The surface this nanobody covered, on an N-acetyltransferase from Ureibacillus thermophilus, ran from a helical stretch rich in acidic residues across neighbouring strands and loops. All structures and binding effects described here were predicted by a model, and none were measured.

The target: MFLGCMTMNKEVIVKINRLMLESMTDDEIRTLIMNASDLELKNAYSEMLDSCMNDVVNRVWYSPWKVVLGSSKEQIGSIGFKGTPINRSVKIGYNIDSPYEGNGYATEDGKGLIEWAFAQQDVLFIEAETAADNAASMRILEKLEFKPNGTREEGLRFIKEKIK

The starting binder, numbered sequentially rather than by an antibody scheme: QVQLQESGGGLVQAGGSLRLSCAVSGSLDSIYMMDWYRQAPGKQRELVASLTSRGRSNYADSVKGRFTITRDNAKNTVYLQMNSLKPEDTAVYYCHAGDFWFPGDKNALQYWGQGTQVTVSS

Here is the predicted structure of the unmutated complex.
Amino acid sequence: MFLGCMTMNKEVIVKINRLMLESMTDDEIRTLIMNASDLELKNAYSEMLDSCMNDVVNRVWYSPWKVVLGSSKEQIGSIGFKGTPINRSVKIGYNIDSPYEGNGYATEDGKGLIEWAFAQQDVLFIEAETAADNAASMRILEKLEFKPNGTREEGLRFIKEKIK
Amino acid sequence: QVQLQESGGGLVQAGGSLRLSCAVSGSLDSIYMMDWYRQAPGKQRELVASLTSRGRSNYADSVKGRFTITRDNAKNTVYLQMNSLKPEDTAVYYCHAGDFWFPGDKNALQYWGQGTQVTVSS
Repeated sequence: MFLGCMTMNKEVIVKINRLMLESMTDDEIRTLIMNASDLELKNAYSEMLDSCMNDVVNRVWYSPWKVVLGSSKEQIGSIGFKGTPINRSVKIGYNIDSPYEGNGYATEDGKGLIEWAFAQQDVLFIEAETAADNAASMRILEKLEFKPNGTREEGLRFIKEKIK
Repeated sequence: QVQLQESGGGLVQAGGSLRLSCAVSGSLDSIYMMDWYRQAPGKQRELVASLTSRGRSNYADSVKGRFTITRDNAKNTVYLQMNSLKPEDTAVYYCHAGDFWFPGDKNALQYWGQGTQVTVSS
């Protein structure tokens, strides 16, 4: 029996320590579109929803994921992928909402998503990108054991390889 | 790094057309959103059009049906076709690139061009 495979439309849930990572349903994404503060956010979430609806088998790679506290069920951030695997590699993005920063949650949710992604077929590398002046993000990537994937001057790209 | 250079602005009579170009240098692999903003004298900068890397576009209500954003990946260039121009379209137009998948994403990348003036005479 496949976890989360009874129907192709079911959300995926990853439980780790204090957190649950939950892929969003189509209706949750519609709510994000409705509540988005500007055209860029509306457009981005609309494309995510369109991708999910047009490629149901791969929806987990397009949808945002909620970062949820296991104890309270409160959403404290979001995480996810920037598309399906290409050349056995996926790109990740993440956010922890301001009230919850400084509790190690970004490192913890990153670990959980990374472990889940490496368990999927044909994922050997995970990539992340950040602005050169974003020291906090670089520190999180370092804690997650990502390595620079370029020179220090190009320090916008990072990569992690699956450990066999 | 990614750099953006706008061109194609100028003076045009009301009802006329212009096509703005935004030449992009550097890697686009990490860039999700390409956008056009405008700022008229004494007004706040406003989003005019946005285009995702997968081709979804969206427009401010004031320009819907008149403006079209497109991208030519081979030329690494984004365009804003502006038809049926009105005097109220007069503004400095800015090209913008960003990665906005998550609110508050601190690793989001943001890039701005220097702007190009569009003036629509009555």

Step 1 was D99I+P103M+N107Q, which sharply lowered predicted affinity relative to the start. In the binder's CDR3 loop, D99 had formed a salt bridge with target K82, and N107 a hydrogen bond to the backbone of target E129. The variant could not be placed reliably, so losing these was only a possible cause.

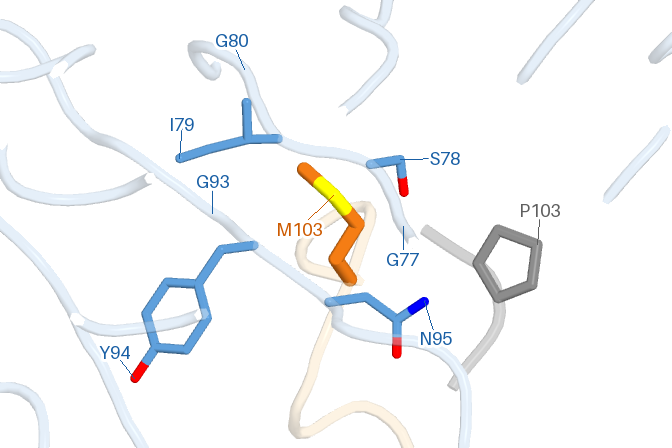
P103M, overlaid on the earlier pose near target S78 and Y94, with the old side chain gray, the new orange and target residues blue. Only one of the repeated predictions is pictured each time, with dashes for its possible hydrogen bonds; the text follows the consensus of the predictions, so the two can differ.

In step 2, the model said D35K+P103S+K106R weakened the interface. Binder D35 had sat near the like-charged target E40, so lysine might have seemed a natural fit, but no dependable structure emerged to explain the loss.

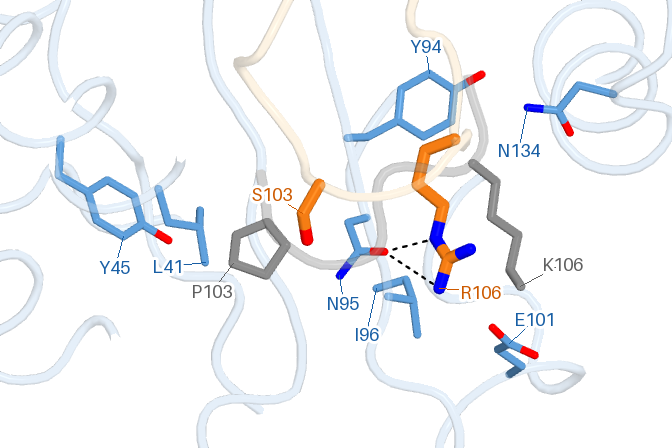
K106R and P103S, with target Y94, E101 and N134.

Step 3, M33S+L51I+F100Y, presumably made an inferior binder. Binder M33 had rested against target E40, N43 and A44, which serine may have been too small to cover, though the new pose was uncertain. The start remained the running best.

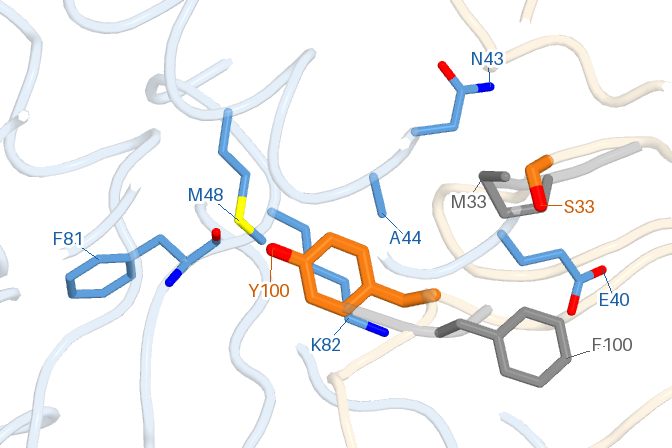
F100Y and M33S, overlaid on the earlier pose near target E40, N43 and A44.

Step 4 brought Y32D+R56H+P103Y+K106R, which raised predicted affinity and became the running best. D32 formed a salt bridge with target K82 where tyrosine had made no lasting contact, while binder D99 lost its own. H56 kept arginine's hydrogen bonding to target N43, and Y103 reached target S78. R106 left target E101 and N134 to pair with the acidic target residues D38 and E40. Better charge pairing plausibly helped, but no substitution was tested alone.

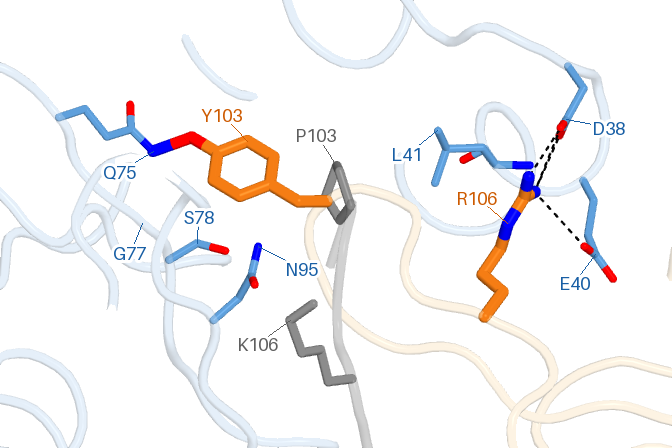
P103Y and K106R, with target D38, E40 and S78.

The model said step 5, L28I+N58L+Q110N, strengthened the interface, and all three were kept. Binder N58 had leaned on target N43, whereas leucine also reached target L39 and K42, whose hydrocarbon portions suit a nonpolar neighbour. Neither I28 nor N110 held a contact, making L58 the likeliest contributor, although the binder also shifted position.

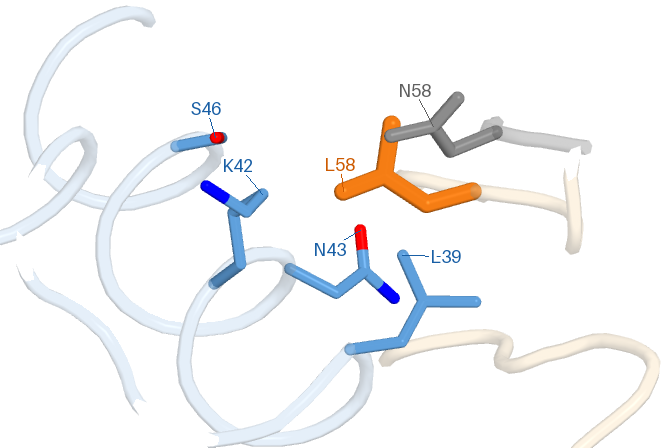
N58L beside target L39, K42 and N43.

Step 6, M33F+H56R+Y103P, was predicted to bind less well than the running best. F33 kept methionine's contact with target E40 but not A44. Y103, by then nestled among target residues including Y94, I96 and I140, gave way to a proline against target L41 and Y45 as the pose moved. R56 gained a salt bridge with target D50, apparently too little compensation.

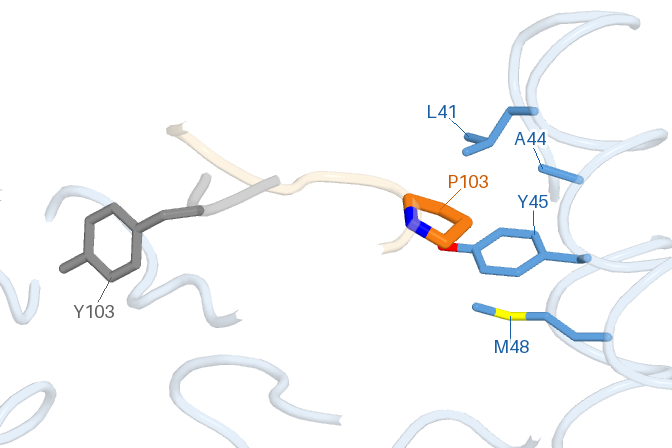
Y103P near target L41 and Y45, with the old binder overlaid on the new pose.

With D35Y+W101Y+G104M in step 7, computed affinity fell steeply. Binder W101 had spread across target residues including M48, I79 and Y94, and G104 had hydrogen-bonded to target I96, backbone to backbone. A smaller ring and a bulky replacement for glycine may have spoiled that fit, but the model found no convincing placement.

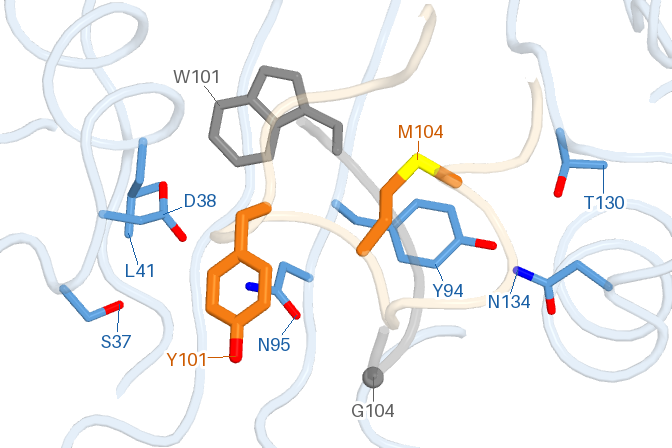
W101Y and G104M, overlaid on the earlier pose near target L41, Y94 and N95.

In step 8, the model said M33F+G98R+Y103P strengthened the interface, giving a new running best. Where glycine had made no stable contact, R98 formed a salt bridge with target E40. F33 covered target E40 and A44 as methionine had, and in a shifted pose P103 traded tyrosine's contacts for target Y45 and M48. Step 6 had shared both those substitutions, so the difference lay in adding R98, keeping H56, or both.

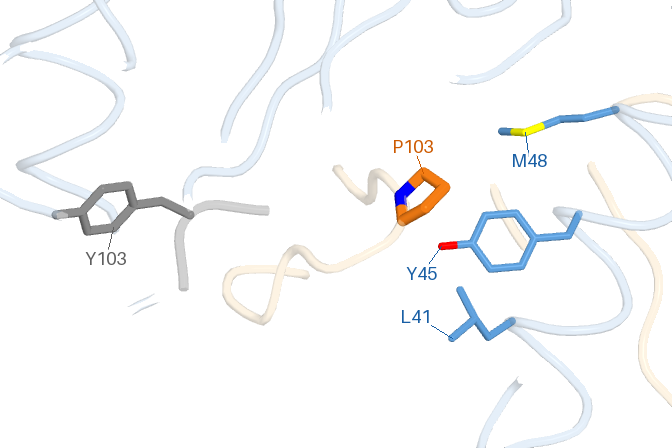
Y103P near target L41, Y45 and M48, with the old binder overlaid on the new pose.

Step 9, S50V+L58E+F100W+F102I, presumably left binding far inferior. Valine removed the hydroxyl from S50, a hydrogen-bonding partner of target N43, and glutamate put a charge where leucine had met target L39. Binder F100 had lain against target E129 and T130, and F102 against target I79 and Y94. Without a trustworthy pose, the blame could not be divided.

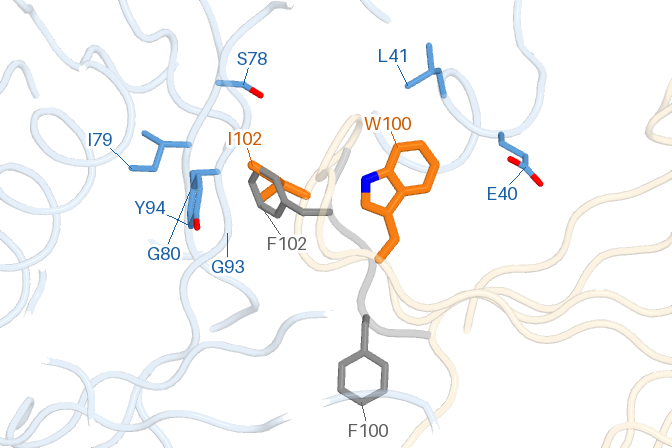
F102I and F100W, with target L41, I79 and Y94.

Step 10 tried G26Y+S30D. Predicted affinity rose, and both CDR1 substitutions were carried forward. Y26 reached target E153, which glycine had not, and D30 turned serine's glancing contact with target R157 into a salt bridge. These gains seemingly outweighed bringing D30 near the negatively charged target E129.

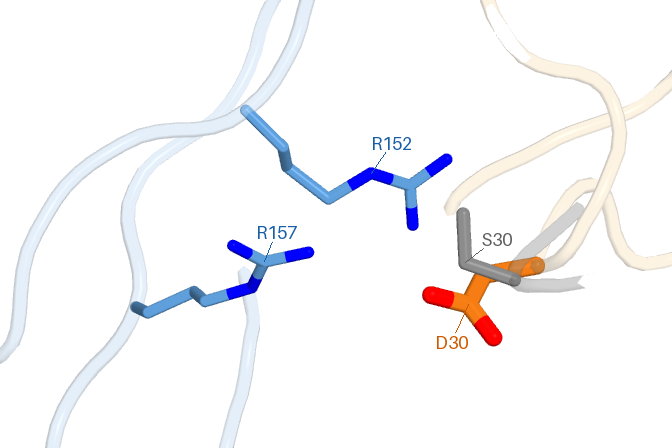
S30D beside target R152 and R157.

According to the model, R106E+Y111N in step 11 greatly weakened the interface. The contacts did not explain this: binder R106 no longer had a steady partner, Y111 only grazed target E154, and the variant's pose was unresolved. Charge reversal near an acidic surface was one possibility.

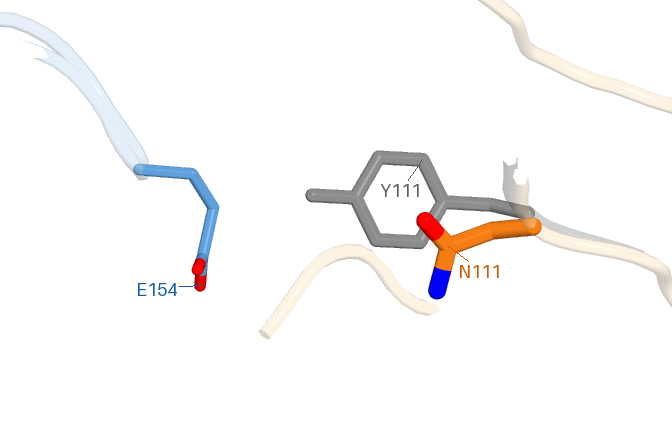
Y111N, overlaid on the earlier pose near target E154.

Step 12, D35N+L51P+L58F, was expected to bind far worse than the running best. No reliable structure emerged, but proline could have distorted the backbone next to binder S50, and phenylalanine may have crowded leucine's place against target L39, K42 and N43.

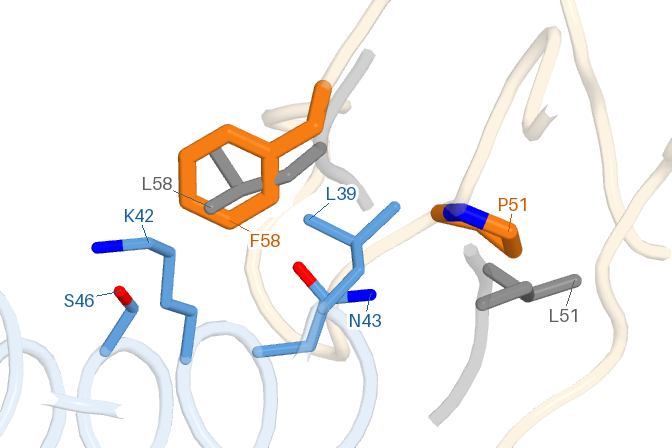
L58F and L51P, with target L39, K42 and N43.

Step 13 introduced H56R+L58N+F100G, and modelled affinity dropped. Glycine gave up F100's broad contact around target T130, A131 and R152, while N58 retained only target N43 among leucine's partners. R56 again replaced histidine's hydrogen bond to target D50 with a salt bridge, which apparently could not offset the lost packing.

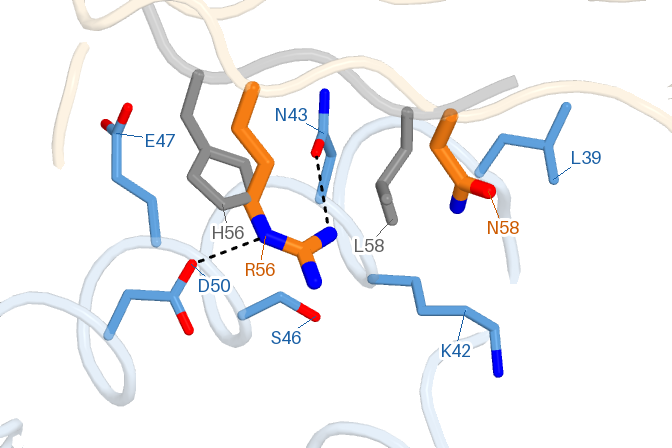
H56R and L58N, with target L39, N43 and D50.

In step 14, the model said D30Q+F33R+R106K weakened the interface severely. Q30 lost the salt bridge to target R157, and R33 merely brushed target E40 and A44, where phenylalanine had packed. Those losses probably outweighed K106's new bonds to target S98 and E101.

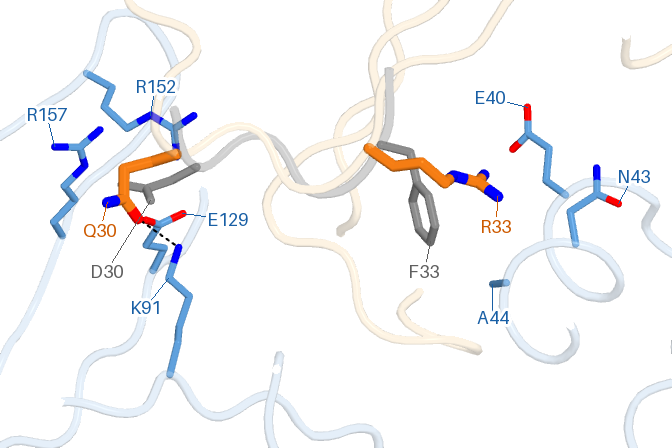
F33R and D30Q near target E40, A44 and R157, with the old binder overlaid on the new pose.

Step 15, D35L+S50N+L58Q+D105Q, presumably made a far poorer binder. The pose moved, and L35 lost aspartate's contact with target E40. Q58 gained a hydrogen bond to target S46 but let go of L39 and K42. N50 still bonded to target N43, and position 105 stayed marginal, so lost packing along the helix was a plausible cause.

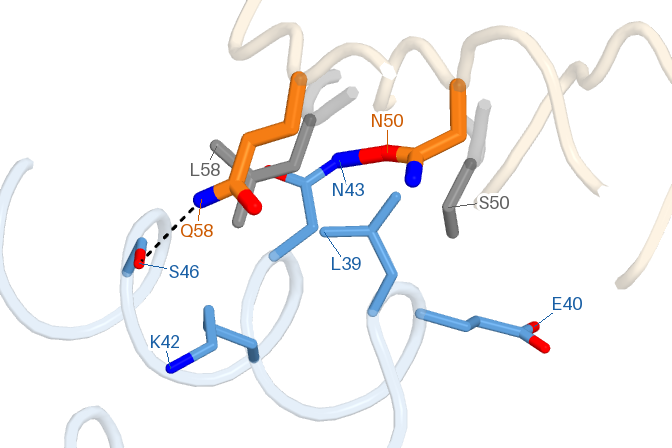
L58Q and S50N, with target L39, K42, N43 and S46.

The best design overall came from step 10 and was predicted to bind far better than the start. It carried G26Y+L28I+S30D+Y32D+M33F+R56H+N58L+G98R+K106R+Q110N, with position 103 back at proline.

Its sequence: QVQLQESGGGLVQAGGSLRLSCAVSYSIDDIDFMDWYRQAPGKQRELVASLTSRGHSLYADSVKGRFTITRDNAKNTVYLQMNSLKPEDTAVYYCHARDFWFPGDRNALNYWGQGTQVTVSS

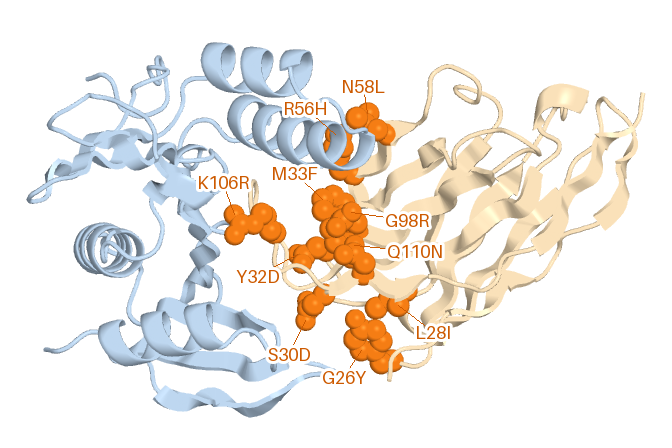
The final complex, with the target pale blue, the binder pale orange and side chains that differ from the start as orange spheres.

Against this target, the predictions favored well-placed charges: binder R98 opposite target E40, and aspartates at binder positions 30 and 32 opposite target R157 and K82. Along the helix, they favored hydrogen bonds from binder S50 and H56 to target N43, flanked by nonpolar side chains at binder positions 33 and 58. The binder's aromatic F100, W101 and F102 supplied broad packing, with Y26 adding to it.

Designs predicted to bind worse included those that shrank these CDR3 rings, made position 33 or 58 polar, or restored arginine at 56. Every variant replacing binder D35 also lost, despite that residue's closeness to target E40. Because substitutions always came in groups, these were patterns to avoid rather than verdicts on single residues.